# Editing a minibinder against a Clostridium ORF6C domain-containing protein

The target is an ORF6C domain-containing protein from Clostridium, possibly one domain of it: MNNLVLKEKQEFMGIQIPVIEGGFGEGQKVVLAKTVAEIHQYENGEKSINLLINRNIDRFDSNDLINLCNENFKVSARNLGFITSNAQKQCFLLSQRGYTKLVAMMDNSNDKKWDVMNNLIDDYFSMRNQLSSGQAPKEISAIDLFESQLLALREVESRVEEVDKKFEDLPLIGGEPEELQKTVRQVGTKALGGHGSPAYKDKSLSSKVYKNVWKFVKEQFNVNTYKAIKRKYLSKAKEIAESYTLPFYLQEEIELINSQGKMNI

The starting design is a helical minibinder of 78 residues: SLESAKEALDIVEDAIDNDPEYKNDPDIAFLYINLAAAYINLLRKRKRRGEVDDEDKTDEEIKALQNKSADLFLSVLD

Predicted structure:
Amino acid sequence: MNNLVLKEKQEFMGIQIPVIEGGFGEGQKVVLAKTVAEIHQYENGEKSINLLINRNIDRFDSNDLINLCNENFKVSARNLGFITSNAQKQCFLLSQRGYTKLVAMMDNSNDKKWDVMNNLIDDYFSMRNQLSSGQAPKEISAIDLFESQLLALREVESRVEEVDKKFEDLPLIGGEPEELQKTVRQVGTKALGGHGSPAYKDKSLSSKVYKNVWKFVKEQFNVNTYKAIKRKYLSKAKEIAESYTLPFYLQEEIELINSQGKMNI
Amino acid sequence: SLESAKEALDIVEDAIDNDPEYKNDPDIAFLYINLAAAYINLLRKRKRRGEVDDEDKTDEEIKALQNKSADLFLSVLD
Repeated sequence: MNNLVLKEKQEFMGIQIPVIEGGFGEGQKVVLAKTVAEIHQYENGEKSINLLINRNIDRFDSNDLINLCNENFKVSARNLGFITSNAQKQCFLLSQRGYTKLVAMMDNSNDKKWDVMNNLIDDYFSMRNQLSSGQAPKEISAIDLFESQLLALREVESRVEEVDKKFEDLPLIGGEPEELQKTVRQVGTKALGGHGSPAYKDKSLSSKVYKNVWKFVKEQFNVNTYKAIKRKYLSKAKEIAESYTLPFYLQEEIELINSQGKMNI
Repeated sequence: SLESAKEALDIVEDAIDNDPEYKNDPDIAFLYINLAAAYINLLRKRKRRGEVDDEDKTDEEIKALQNKSADLFLSVLD
């Protein structure tokens, strides 16, 4: 007949939890169903956790779960304040193993589930690495490789990431880049006076105009390359290009060159 | 990078899917879960930056990875 003895309290996920001797064996962290409801922010409290446990009761054994109301622990559980009513029929106490199982059974929409799972996995690998220093099983070399890749991924995650202006696959896809280029060319050609105009045939001037149309479009999207424009904005980018008006200095250059051509014939 | 993380995740997923003993091995299952979590964080960063083609498809991929991770976590405990 095991009595529950409170050894200490330890912090877990910002909550003080008891370390209990008895029930599951020597000096284990344990958690009440009530405390699980608090950690995982169940608004219906312990009742929701009890329902989850009862629906899955066949997955828990005596190393995972104790009902403090149905066992010889009732007196010590009441003395510790775990049981607050004589009419209480269920007071579930979970070992770390039992709590881990319960977390796995929770709905994926529970945000704290993933935080707890991550912490438990980190503790697993921390403990495995301590044990492996005294034993070096060769069959875990593939795991060591994946651990180094995981550490690299976590390092990327923890770095301050600067927006690097390197081209990334921001997507105008398929024929969409060509559609936008066609629109910009049409706008620039019209601004030059058409395909037959002297300004169009002047490579230096026409290049200035096409670059200026692109500059205008890129400024509206605050991008350094048109390839950084998202595909959902293709129609908007075309509209913006079509709204282009020549700056005065380019308008003067175009009028000068085009009037020279007209005067000669 | 996102492509390297996806490649590693696919390798571990293929191993788990082709050999049930890996599915119940905590070392392999928890490695998958950690890789999936890292890959999800990269996908969420790309989504916040507006760098994904289809936000709904990205959300579906994240949910599928979460479902697989939860199933593996539970399977190890059985």

The site on the target is mostly helical. It centres on the stretch from Arg97 to Arg128, which includes a short loop and mixes charged, polar and hydrophobic side chains. All structures and binding effects described here are computed, and none has been measured.

Each variant is compared with its parent, the best design up to that point. The first parent is the starting design, which cannot be placed on the target with confidence.

## Glutamine 66 to methionine

Changing glutamine 66 to methionine, in the binder's fourth helix, reduces predicted binding. The edit replaces a polar amide with a flexible, nonpolar side chain. Neither parent nor variant has a reliable placement, so no contacts explain the difference. Gln66 stays.

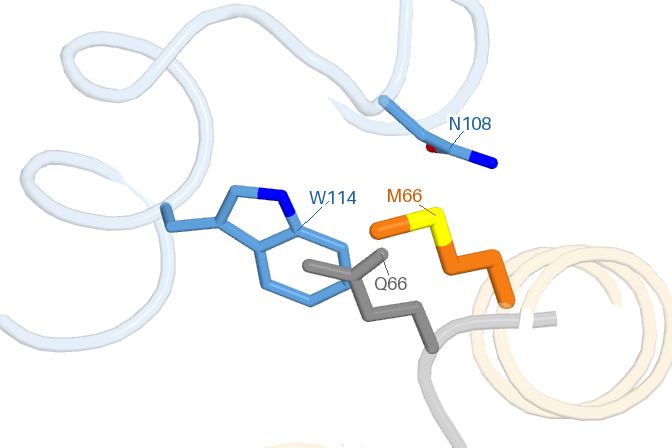
Binder glutamine 66 to methionine is shown with target Asn108 and Trp114, with the old side chain in gray, the new one in orange and target residues in blue. Only one of the repeated predictions is pictured each time, with dashes for its possible hydrogen bonds; the description keeps to bonds found in a majority of the models.

## Alanine 37 to glutamine, glutamine 66 to arginine and asparagine 67 to aspartate

This variant changes alanine 37 to glutamine in the third helix, and glutamine 66 to arginine and asparagine 67 to aspartate in the fourth. Predicted affinity increases, and the binder now has a defined position on the target.

Binder Gln37 rests against target Trp114. Binder Arg66 forms a salt bridge with target Asp111, hydrogen-bonds to the backbone of Asn108, and lies against Asn108 and Trp114. Binder Asp67 also hydrogen-bonds to target Asn108. Arginine suits such a spot because its long stem can cover an aromatic ring while its charged tip reaches polar partners. The edits arrive together, so none can take the credit alone. All three are carried forward.

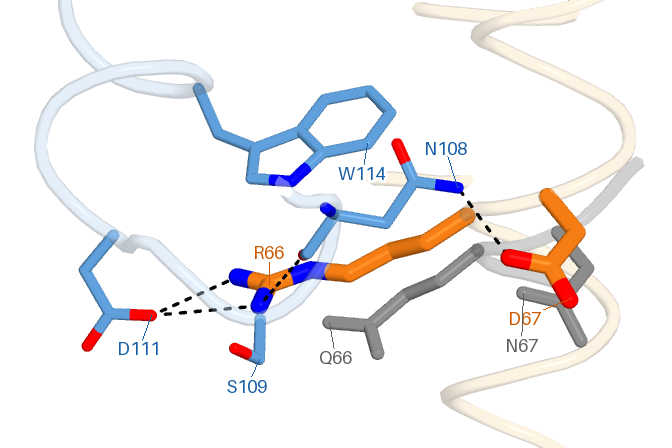
Binder glutamine 66 to arginine and asparagine 67 to aspartate are shown with target Asn108, Ser109, Asp111 and Trp114.

## Isoleucine 28 to glutamate, leucine 35 to glutamine and arginine 44 to tryptophan

With isoleucine 28 to glutamate, leucine 35 to glutamine and arginine 44 to tryptophan, all in the third helix, predicted binding is greatly reduced. The variant can no longer be placed reliably.

In the parent, binder Arg44 forms a salt bridge with target Asp111, which tryptophan cannot do. Binder Ile28 and Leu35 have no consistent contact with the target, although making them polar could disturb the binder's own packing. The causes cannot be separated here, and all three edits are discarded.

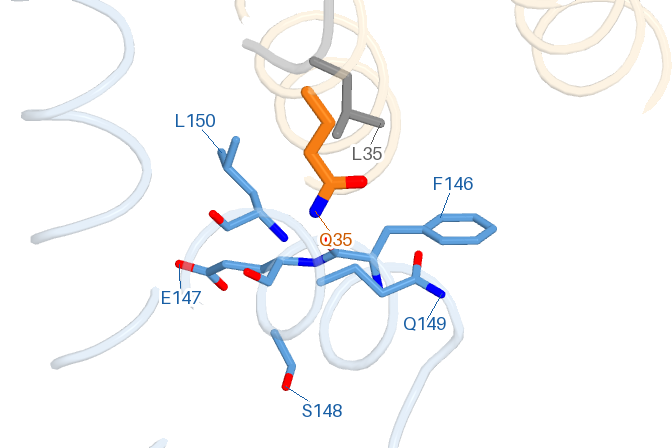
Binder leucine 35 to glutamine is overlaid on the parent's pose, with target residues Phe146 to Leu150.

## Phenylalanine 73 to isoleucine

Predicted affinity increases on changing phenylalanine 73 to isoleucine in the fourth helix. The parent's ring touches target Thr100, Ala104, Met117 and Ile121. Isoleucine keeps only Ala104 and Met117, and the binder repositions.

A side chain that touches more of the target is therefore not always favored. The smaller hydrophobic group may let the helix settle more comfortably against this largely nonpolar patch. Ile73 joins the parent.

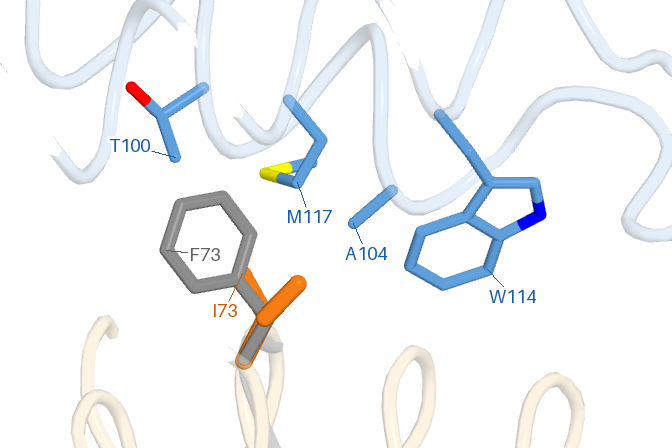
Binder phenylalanine 73 to isoleucine is shown with target Thr100, Ala104, Trp114 and Met117, with the old binder overlaid on the new pose.

## Serine 69 to phenylalanine

Changing serine 69 to phenylalanine, one helical turn from Ile73, sharply decreases predicted affinity. Binder Ser69 sits against target Trp114, whereas the variant has no dependable binding geometry. Aromatic rings often pair well, but they need room, and a surface already within reach of serine probably leaves too little. Ser69 is retained.

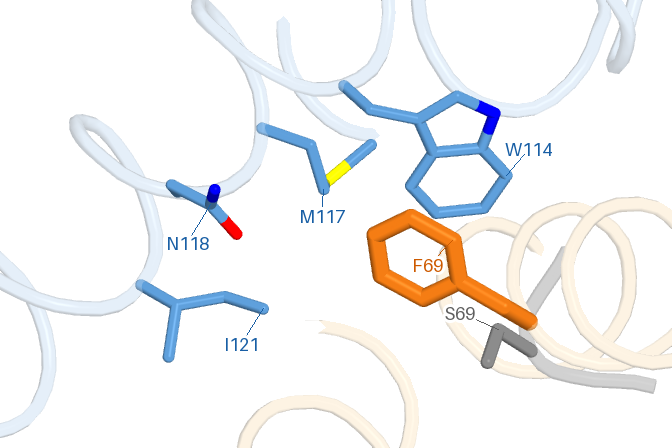
Binder serine 69 to phenylalanine is overlaid on the parent's pose, with target Trp114, Met117, Asn118 and Ile121.

## Arginine 66 to valine

For arginine 66 to valine, predicted binding is greatly reduced, and the binder's placement becomes uncertain. In the parent, Arg66 lies along target Asn108 and Trp114 and pairs with Asp111. Valine is short, uncharged and less suited to a helix. This single edit shows that the design depends on Arg66, probably for both its reach and its charge. The arginine stays.

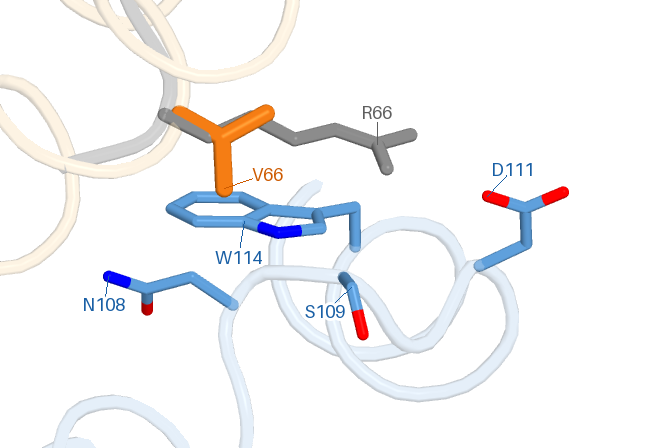
Binder arginine 66 to valine is overlaid on the parent's pose, with target Asn108, Ser109, Asp111 and Trp114.

## Leucine 77 to isoleucine

Leucine 77 to isoleucine, at the end of the fourth helix, causes a large decrease in predicted affinity. Both side chains touch target Thr100 and Lys101, and both residues hydrogen-bond through their backbone to target Arg97. However, the backbone hydrogen bond to Lys101 disappears, the binder moves, and binder Leu74 loses contact with target Arg59 and Lys101.

Isoleucine has the same size as leucine but branches closer to the backbone. That difference may be enough to unseat the end of the helix. Leu77 is kept.

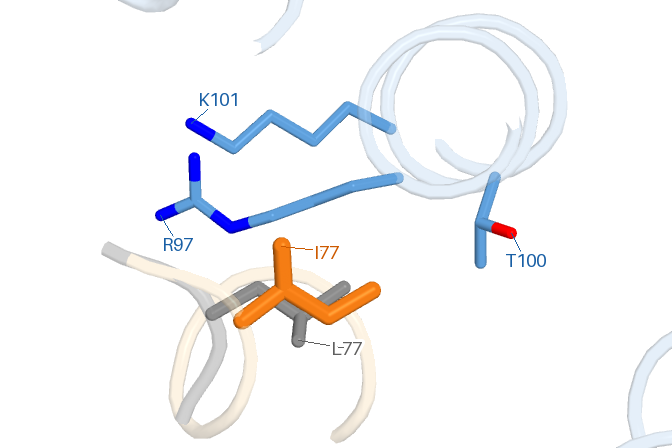
Binder leucine 77 to isoleucine is shown with target Arg97, Thr100 and Lys101.

## Isoleucine 33 to valine

Isoleucine 33 to valine, in the third helix, causes a large increase in predicted affinity. Both residues rest against target Ile121, so the contacts alone do not explain the gain. The binder does adjust its position, and removing a single carbon may allow a closer fit while preserving the hydrophobic contact. Val33 is carried forward.

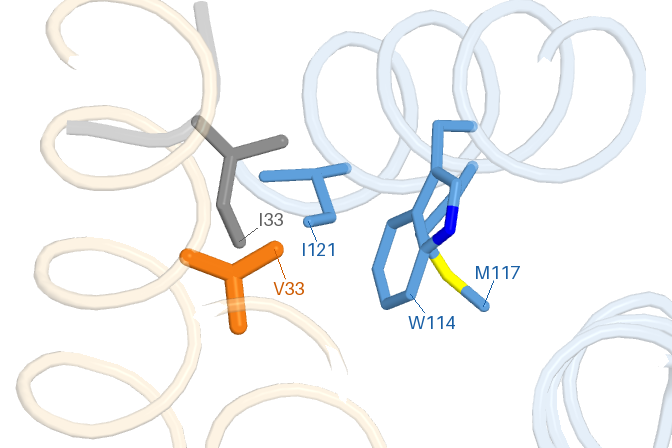
Binder isoleucine 33 to valine is shown with target Trp114, Met117 and Ile121.

## Leucine 77 to proline

With leucine 77 to proline, predicted affinity decreases steeply and no reliable complex emerges. In the parent, Leu77 lies against target Thr100 and Lys101, with a backbone hydrogen bond to Arg97. Proline lacks leucine's reach and tends to distort a helix. Taken with the isoleucine variant, this suggests that the site needs a particular side-chain shape and backbone geometry. Leu77 remains.

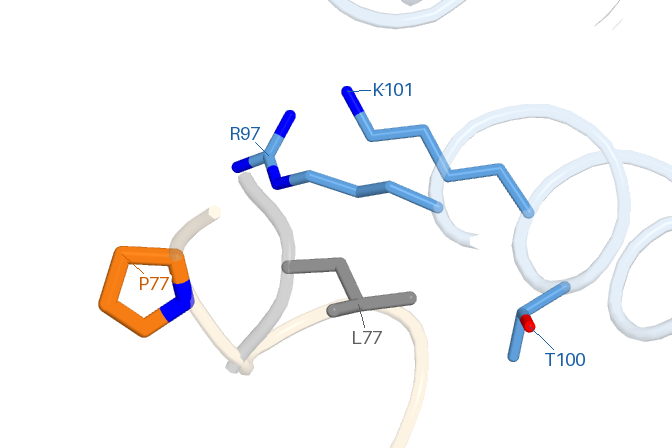
Binder leucine 77 to proline is overlaid on the parent's pose, with target Arg97, Thr100 and Lys101.

## Alanine 38 to leucine

Predicted binding is essentially unchanged by alanine 38 to leucine in the third helix. The binder moves, but neither side chain touches the target consistently, so the added hydrophobic surface appears to find no partner. The parent keeps Ala38.

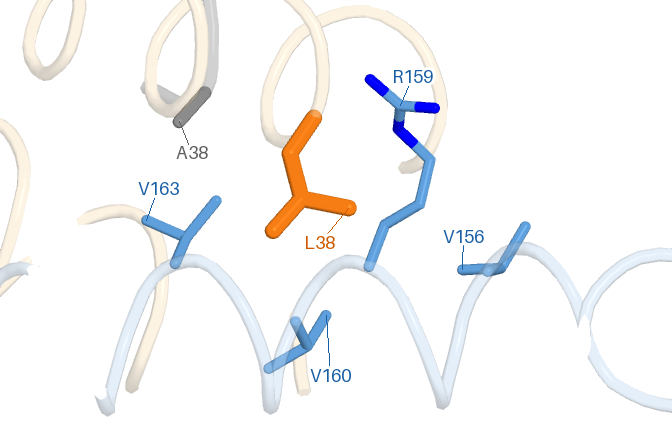
Binder alanine 38 to leucine is shown with target Val156, Arg159, Val160 and Val163.

## Serine 4 to leucine

Serine 4 to leucine, in the first helix, leaves predicted affinity about the same. The modelled placement changes, yet neither residue makes a lasting contact with the target, which probably explains the indifference. The edit is not adopted.

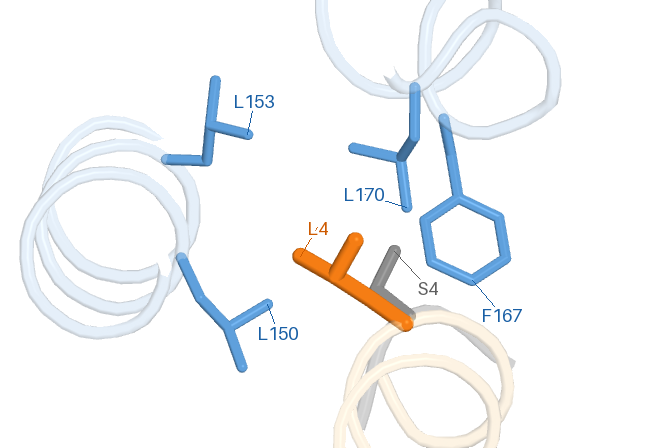
Binder serine 4 to leucine is shown with target Leu150, Leu153, Phe167 and Leu170, with the old binder overlaid on the new pose.

## Arginine 44 to tryptophan

Made on its own, arginine 44 to tryptophan reduces predicted binding. The salt bridge to target Asp111 is lost, the tryptophan gains no regular contact in exchange, and the binder repositions. A positive charge seems to serve better here than aromatic bulk.

The loss is milder than in the triple variant containing this edit. That hints at a cost from the edits at binder positions 28 and 35, although the parents differ. Arg44 stays.

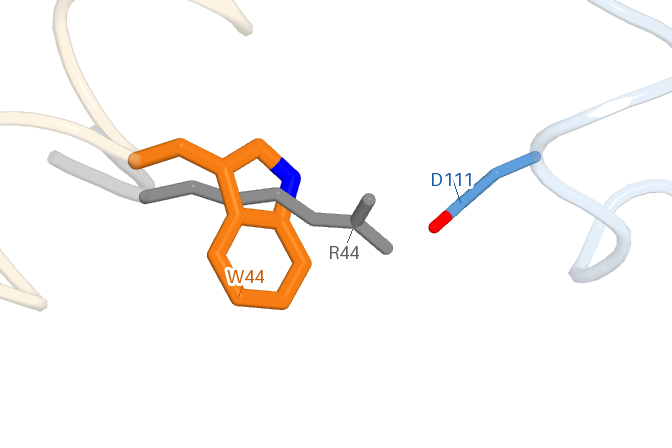
Binder arginine 44 to tryptophan is shown with target Asp111.

## Serine 1 to histidine, glutamine 37 to arginine and arginine 66 to isoleucine

Combining serine 1 to histidine, glutamine 37 to arginine and arginine 66 to isoleucine greatly decreases predicted affinity. The variant has no trustworthy position on the target.

Binder Ser1, at the chain's tip, has no persistent target contact in the parent. Gln37 lies against target Trp114 and Asn118, and Arg66 engages Asn108, Asp111 and Trp114. Given the valine result, losing Arg66 is a plausible cause, but the other edits may contribute. None is kept.

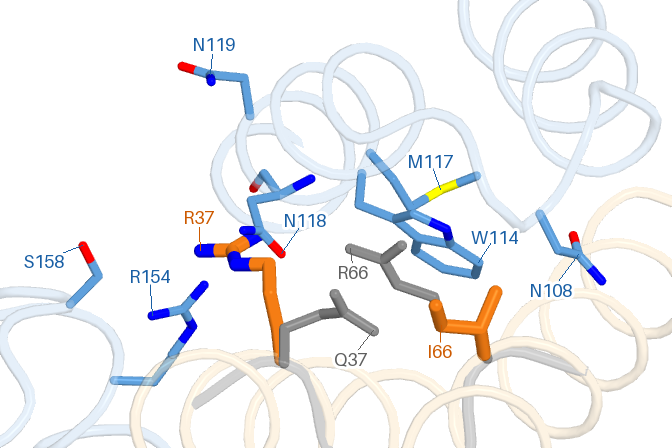
Binder arginine 66 to isoleucine and glutamine 37 to arginine are overlaid on the parent's pose, with target residues including Asn108, Trp114, Met117 and Asn118.

## Proline 26 to tyrosine, isoleucine 28 to phenylalanine and arginine 66 to glutamine

Predicted binding is strongly reduced by proline 26 to tyrosine, isoleucine 28 to phenylalanine and arginine 66 to glutamine together. Binder Tyr26 leans on target Tyr124, which the proline only grazes. Phe28, like Ile28, has no consistent target contact, and the binder as a whole moves.

Binder Gln66 still touches target Asn108 and Trp114, but lacks the salt bridge to Asp111 and the hydrogen bond to the Asn108 backbone. This suggests that packing alone is insufficient at position 66, though the accompanying edits prevent a firm conclusion. The parent is retained.

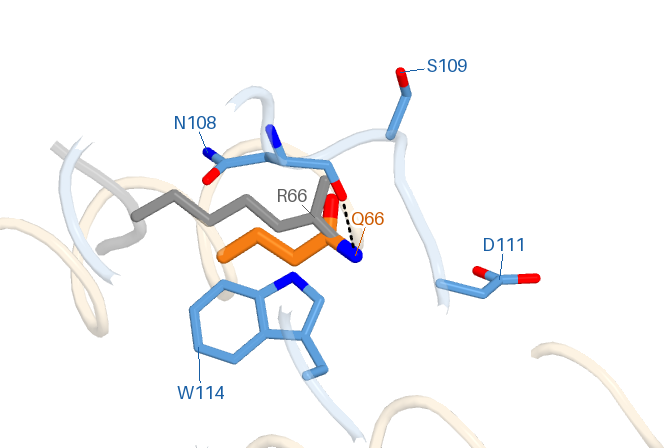
Binder arginine 66 to glutamine is shown with target Asn108, Ser109, Asp111 and Trp114.

## The final design

The best design overall is: SLESAKEALDIVEDAIDNDPEYKNDPDIAFLYVNLAQAYINLLRKRKRRGEVDDEDKTDEEIKALRDKSADLILSVLD

It carries isoleucine 33 to valine, alanine 37 to glutamine, glutamine 66 to arginine, asparagine 67 to aspartate and phenylalanine 73 to isoleucine. Its predicted binding is greatly improved over the starting design, and its interface is modelled with confidence.

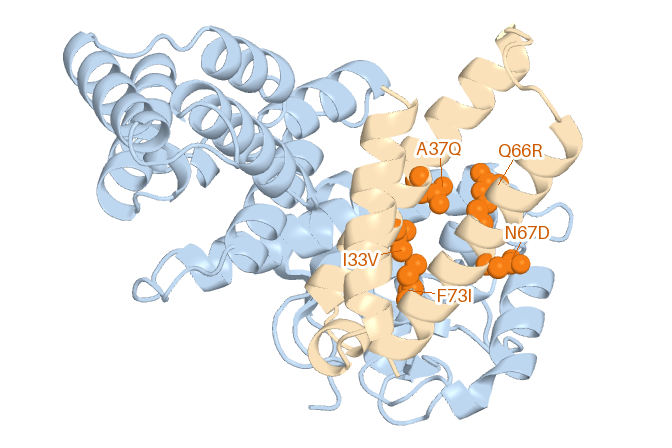
The final complex shows the target in pale blue and the binder in pale orange, with side chains that differ from the start as orange spheres.

## What this target wants from a binder

The predictions favor long, positively charged side chains at binder positions 44 and 66, both paired with target Asp111. Arg66 also engages target Asn108 and Trp114, and every variant that removes it fares much worse. Nearby, binder Asp67 hydrogen-bonds to Asn108, while Gln37 lies against Trp114 and Asn118.

At the centre, the predictions favor modest size: serine at binder position 69 against target Trp114, isoleucine at 73 against Ala104 and Met117, and valine at 33 against Ile121. At position 77 they favor leucine, which meets target Arg97, Thr100 and Lys101.

Other modelled contacts are not tested individually. Binder Leu74 touches target Arg59, Lys101, Ala104 and Met105. Binder Asp78 pairs with Arg59 and Lys101, and Asp27 with Arg128. Binder Phe30 covers target Ile121, Tyr124 and Phe125, Leu31 and Leu35 meet Leu150, and Ile11 meets Phe146.

The predictions argue against removing the positive charges beside target Asp111, crowding the centre with larger side chains, or placing isoleucine or proline at binder position 77. Adding leucine at position 4 or 38 brings no predicted benefit.